Variants of a minibinder against a DUF2087 domain-containing protein

The target is a DUF2087 domain-containing protein from a Candidatus Saccharibacteria bacterium.

Target sequence: MVDMLLRFVNSEGQLVQWPAKQSNQSLVLMYLAGKFERDRMYTEREVNEVLKQWHTYGDWATVRRALVDHGFLIRDRNGTNYQVPKPASEQ

Starting binder sequence: QNSKYYEFEVEIDGKIYIIRLDKKEKRIYLLDEKGNVVKEYESDFFNSPYAGLANFAFYFGIEVEKIIKVLQ

Every structure here is a prediction, and every binding outcome is inferred from those structures rather than measured.

1. Q: Binder A54, in helix 1, rests against target F72. What does A54Y do?
A: The variant ranks worse and is dropped. The model cannot place it reliably on the target, so the cause is uncertain, though this sequence may struggle to accommodate the ring.

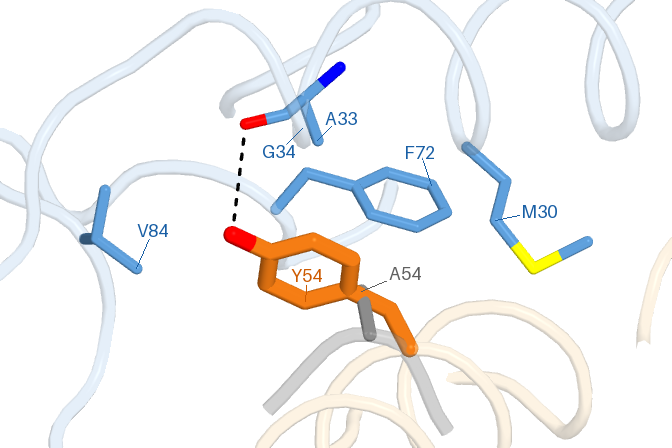
A54Y near target M30, A33 and F72, with the old side chain gray, the new one orange and target residues blue. The close-ups each come from a single predicted structure, whose polar contacts are dashed; only those that persist from model to model count as bonds in the text.

2. Q: What if E42Y, D44I, Y50W and L53M are combined? Binder E42 touches target A88, D44 has no stable contact, Y50 lies against target S26, L27, M30 and F72, and L53 grazes target M30.
A: Predicted affinity falls, and the starting design remains the parent sequence. With no dependable pose, none of the four changes can be singled out.

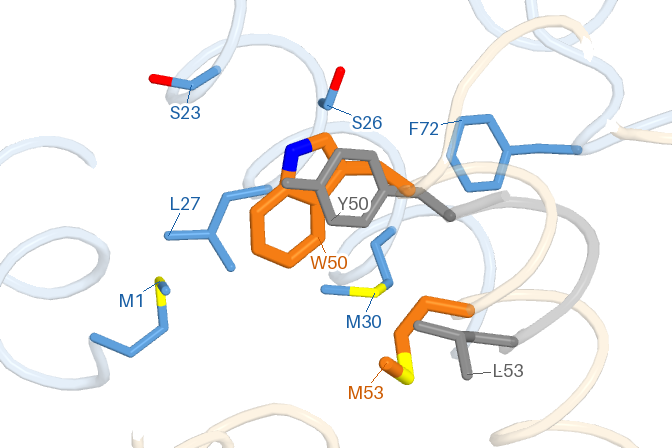
Y50W and L53M beside target S26, L27, M30 and F72.

3. Q: How does A54Y fare alongside F58M? Binder A54 meets target F72, while F58 covers target A33, G34, R38 and V84.
A: By the model, this variant is less likely to bind, and it is not kept. Its placement is uncertain, but a slimmer residue at 58 is apparently not enough to accommodate the tyrosine.

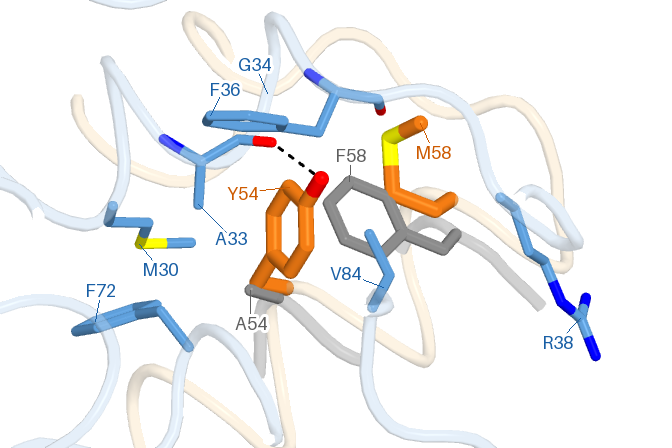
A54Y and F58M with target A33, G34, R38, F72 and V84.

4. Q: What happens when D44A and N47P join A54Y and F58M? Binder loop residues D44 and N47 have no stable contacts, while A54 and F58 touch the patch around target F72, A33 and V84.
A: The variant ranks better and becomes the parent sequence. P47 sits against target D69, H70 and G71. Y54 contacts target M30, A33 and F72 and hydrogen-bonds to the backbone of A33 and G34, while M58 only brushes target R38. The two loop changes are all that separate this from variant 3, so one or both make the difference, perhaps by setting the loop in a shape that lets Y54 fit.

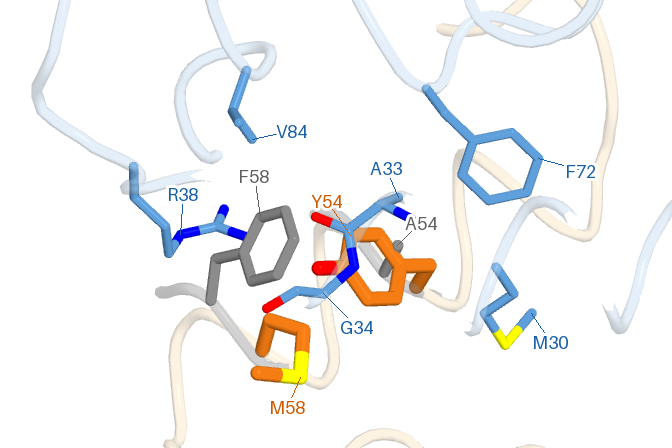
A54Y and F58M among target M30, A33, G34, R38 and F72.

5. Q: Binder Y50 now touches target S26, and Q72 contacts target M4 and hydrogen-bonds to its backbone. What follows from Y50Q with Q72A?
A: Predicted affinity falls sharply, and both changes are discarded. No reliable complex emerges. Loss of the aromatic surface at 50 is a plausible cause, but so is loss of the Q72 contact.

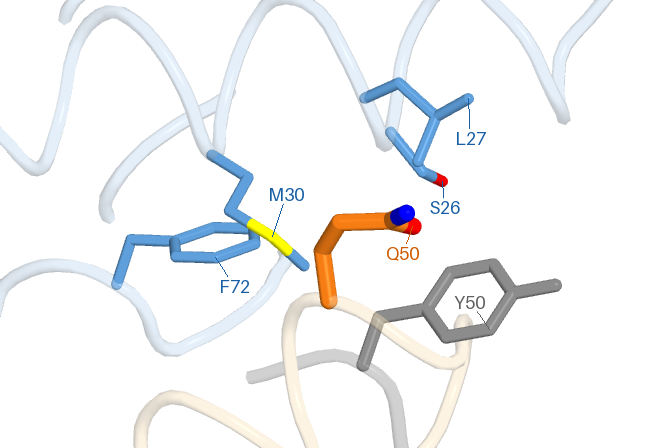
Y50Q overlaid on the parent's pose, near target S26, L27, M30 and F72.

6. Q: What about Y41I, F46L, A51G and I68M? Binder Y41 touches target A88, F46 meets target P85, A51 meets target G71 and F72, and I68 nestles among target M4, L5, L27, M30 and Y31.
A: This set ranks far worse, so the parent sequence stands. There is no trustworthy pose, and altering four nonpolar contacts at once may simply cost too much fit.

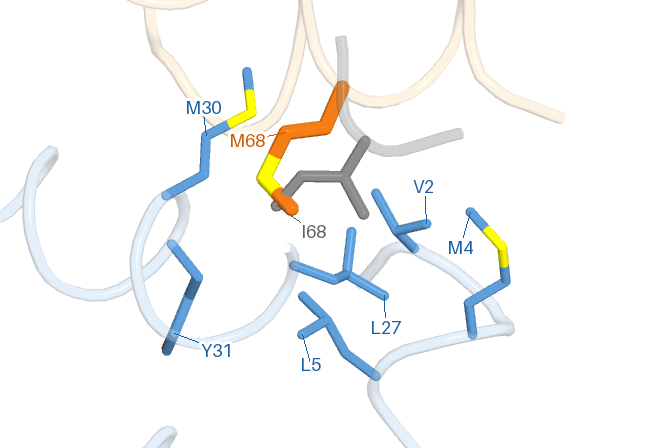
I68M with target M4, L5, L27, M30 and Y31.

7. Q: Neither S43, in a binder loop, nor P49, in helix 1, keeps a contact with the target. What do S43G and P49K do?
A: Predicted affinity rises, and both are carried forward. G43 only skims target K86, P87 and A88, and K49 finds no steady partner. Nearby, however, binder E40 and E42 gain backbone-to-backbone hydrogen bonds with target Q91 and A88, respectively, and Y41 meets target P87, although helix 1 gives up some contacts. Glycine's flexibility may let strand 4 align with the target's tail, but its effect is not separated from that of P49K.

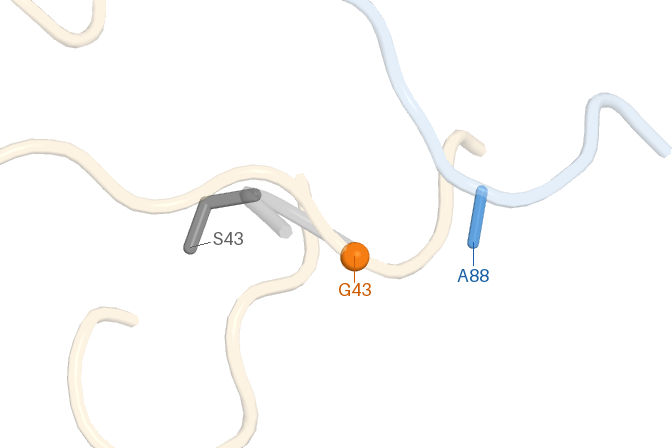
S43G near target A88, with the old binder overlaid on the new pose.

8. Q: Binder M58 lies against target R38 and V84, and its backbone hydrogen-bonds to R38. How does M58Y compare?
A: The model finds it much less likely to bind, and M58 stays. No clear pose is predicted. With tyrosine already at 54, a second rigid ring one helical turn away may crowd the site.

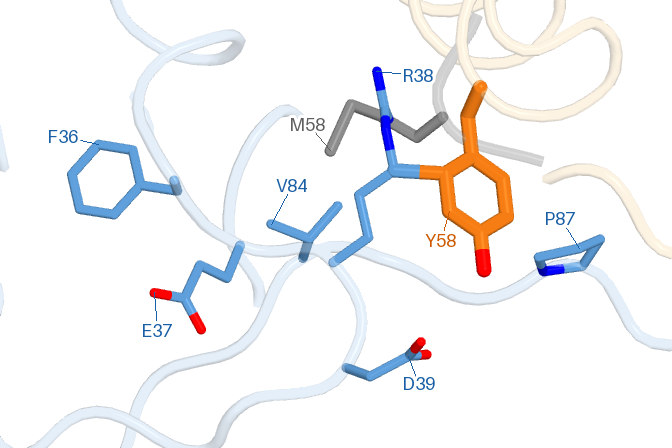
M58Y beside target F36, R38, V84 and P87.

9. Q: Binder E42 pairs its backbone with target A88 and S89, and also hydrogen-bonds to S89 and Q91. What is the effect of E42M?
A: It ranks better and joins the parent sequence. M42 keeps the backbone pairing and lies along target S89, E90 and Q91. The gain could come from that packing or from removing a negative charge near target E90.

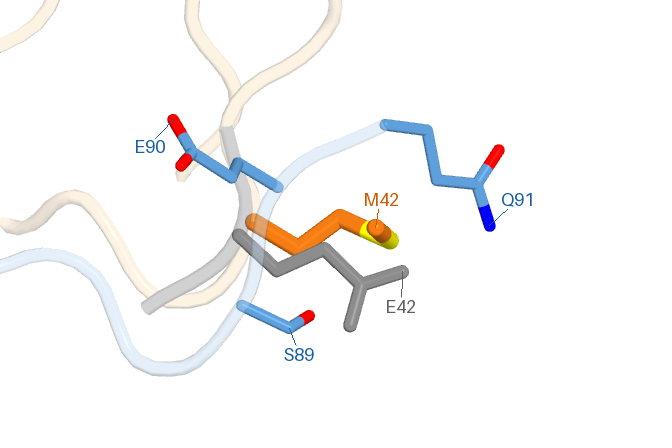
E42M alongside target S89, E90 and Q91.

10. Q: What do V37I and Y59W do together? Binder V37 has no stable contact, while Y59 touches target K86 and P87 and bonds through its backbone to target R38.
A: The variant is more likely to bind, by the model, and both changes are kept. W59 retains those contacts, extends onto target P85 and hydrogen-bonds to its backbone. The indole offers a broad face for prolines and an NH donor, making it the likelier contributor, since I37 still has no lasting contact.

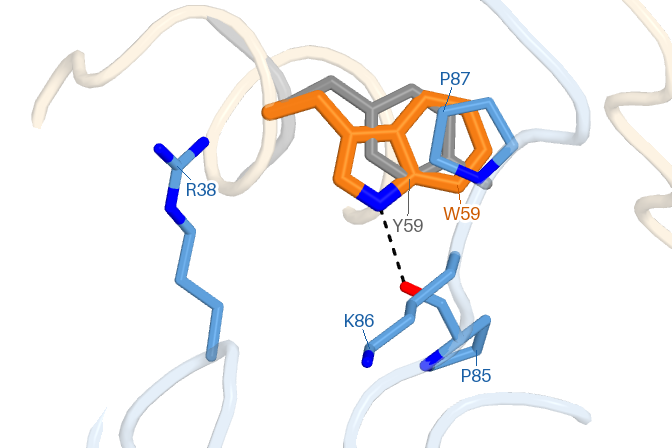
Y59W with target R38, P85, K86 and P87.

11. Q: Binder M42 lies along target S89 to Q91, and W59 covers target P85 to P87. What comes of M42K with W59Y?
A: Predicted affinity falls, and the pair is dropped. K42 keeps only the backbone pairing, Y59 loses both the packing and the hydrogen bond with target P85, and binder K39 loses its salt bridge to target E90. This variant alone cannot show which loss matters.

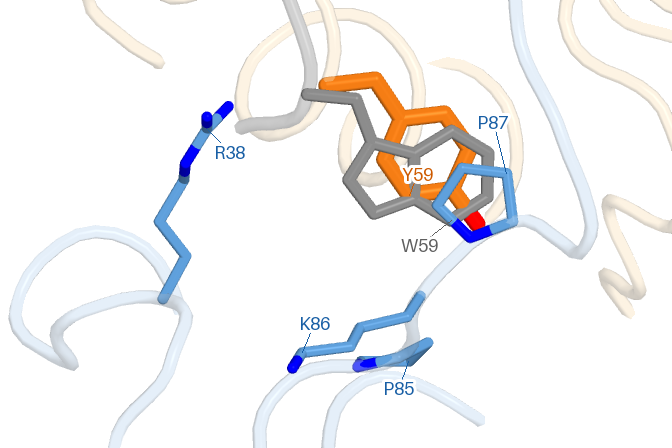
W59Y near target R38, P85, K86 and P87.

12. Q: In binder helix 2, E65 touches target Y31 and K69 grazes target V2. How do E65D and K69N fare?
A: They rank far worse and are left behind. D65 still touches target Y31 and N69 brushes target M1 and V2, so local contacts do not explain the drop. Aspartate and asparagine both favor helices less than the residues they replace, which may unsettle helix 2.

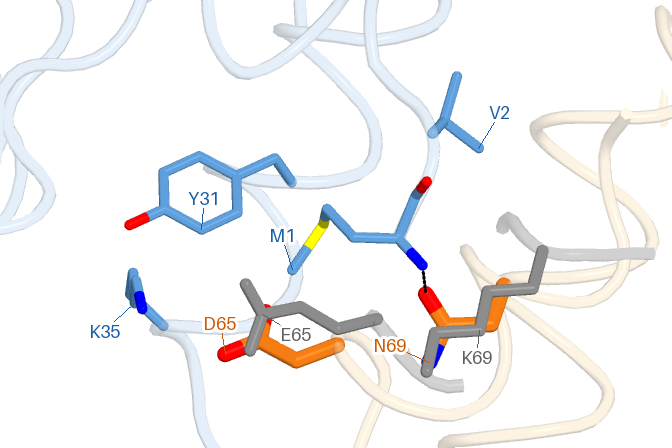
E65D and K69N with target M1, V2, Y31 and K35.

13. Q: Binder K24 sits in a loop with no stable target contact. What does reversing its charge with K24E do?
A: The ranking is essentially unchanged, and the parent sequence keeps K24. E24 finds no partner either, which suggests that charge matters little this far from the target.

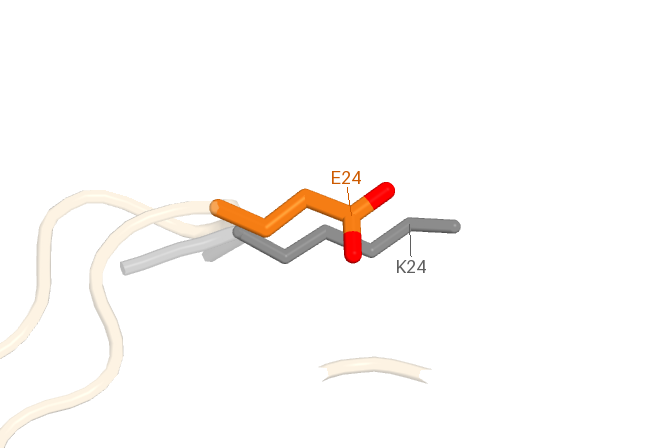
K24E, with no target residue near enough to be drawn.

14. Q: Binder N55 lightly touches target P85, and W59 spans target P85 to P87. What happens with N55S and W59Y?
A: Predicted affinity falls steeply, and neither is adopted. S55 now contacts target P85 and hydrogen-bonds to its backbone, while Y59 does neither. Binder K39 loses its salt bridge to target E90, and E40 its backbone bond to target Q91. Serine's new bond apparently cannot make up for the lost indole and the looser tail.

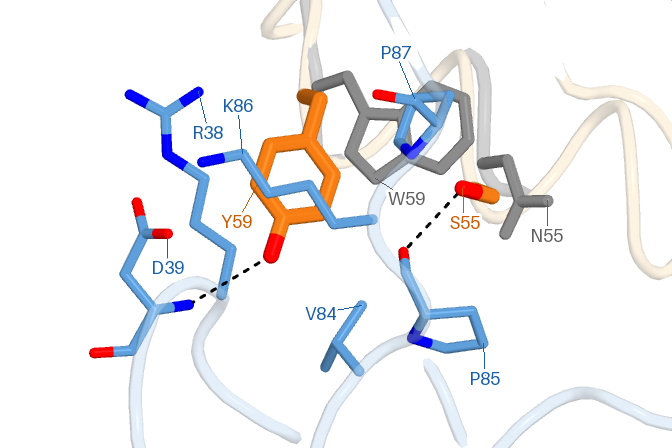
W59Y and N55S beside target R38, P85, K86 and P87.

15. Q: What if N55S is paired with G61K instead? Binder N55 skims target P85, and loop residue G61 has no steady contact.
A: By the model, the variant is far less likely to bind, so it is set aside. It has no reliable pose from which to tell the two changes apart.

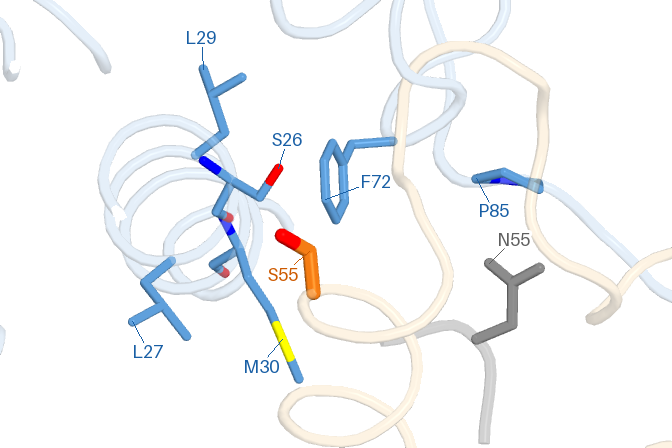
N55S overlaid on the parent's pose, with target M30, F72 and P85.

16. Q: What does G61K do alone, at a binder position that holds no target contact?
A: It ranks far worse, and G61 stays. The model again finds no dependable pose, so this change could account for variant 15 by itself. Glycine may allow a turn between helices 1 and 2 that lysine cannot easily adopt.

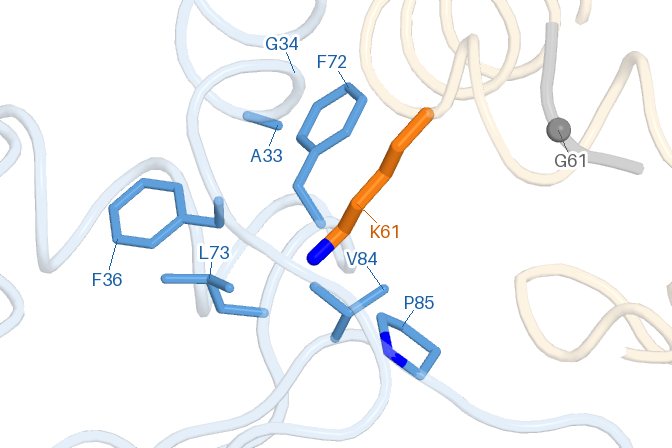
G61K overlaid on the parent's pose, with target A33, G34, F36 and V84.

17. Q: How does M42K fare alone, given that binder M42 lies against target S89, E90 and Q91?
A: Predicted affinity is about the same, and M42 is retained. K42 loses the packing but preserves the backbone bonds to target A88 and S89. This suggests that E42M helped mainly by removing the acid, and that W59Y drove the decline in variant 11.

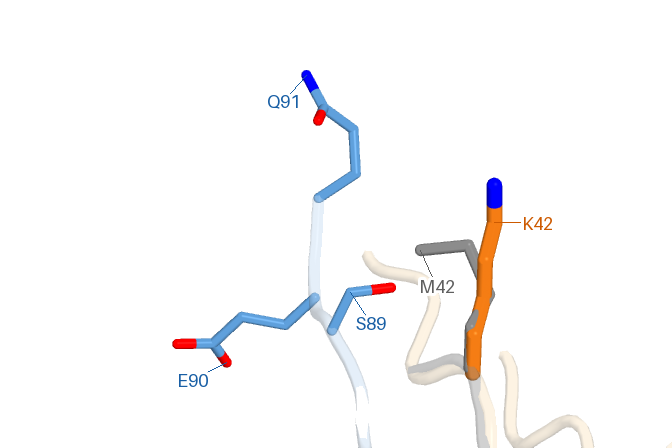
M42K next to target S89, E90 and Q91.

18. Q: Binder G52, in helix 1, makes no lasting target contact. What is the result of G52M?
A: The variant ranks much worse and is rejected. M52 has no steady contact either, but helix 1 gains contacts with target M30 and G71 while strand 4 loses some with target E90 and Q91. The added bulk may disturb the binder's own packing and shift how it sits.

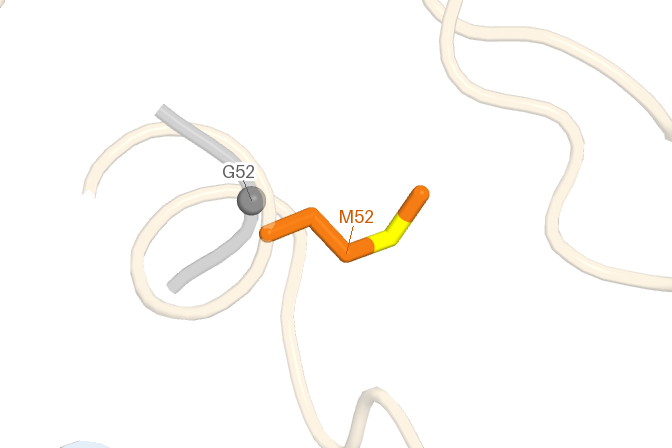
G52M, with no target residue close enough to show.

19. Q: Binder I68 sits among target V2, M30 and Y31. What does I68Y do?
A: Predicted affinity falls a long way, and I68 remains. The model gives no convincing placement, but a long ring with a polar tip may fit this nonpolar patch poorly.

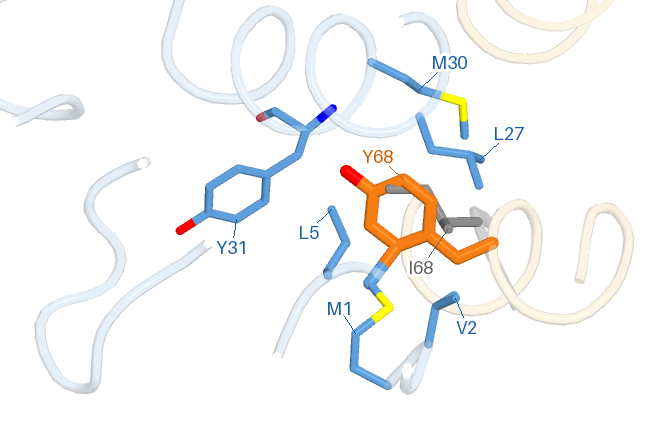
I68Y among target V2, L5, L27, M30 and Y31.

The best design overall is variant 10, which ranks far better than the start. It carries V37I, E42M, S43G, D44A, N47P, P49K, A54Y, F58M and Y59W.

Final binder sequence: QNSKYYEFEVEIDGKIYIIRLDKKEKRIYLLDEKGNIVKEYMGAFFPSKYAGLYNFAMWFGIEVEKIIKVLQ

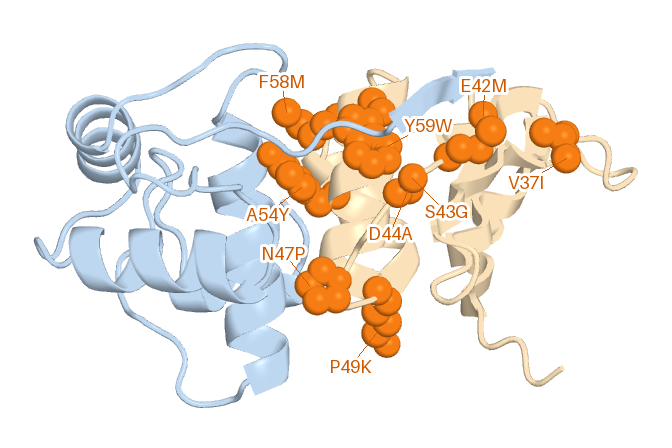
The final complex, with the target pale blue, the binder pale orange and the side chains that differ from the start as orange spheres.

The predictions favor a binder that covers the target's helical face with nonpolar side chains. Binder Y50, V64, I67, I68 and L71 do this around target L27, M30 and Y31. Binder Y54 reaches target A33 and F72, though it is favored only in the company of A44 and P47, and beside it flexible M58 is preferred to tyrosine.

They also favor holding the target's tail, with binder W59 over target P85 to P87, backbone pairing from binder positions 40 and 42, and a salt bridge from binder K39 to target E90. The pairing appears once G43 and K49 are in place. Position 42 accepts methionine or lysine, while glutamate is less favored.

The changes they disfavor include long side chains in place of binder G52 or G61, tyrosine at 68, and aspartate at 65 together with asparagine at 69. Residues with no target contact can matter as much as those at the interface, probably because they set the binder's shape.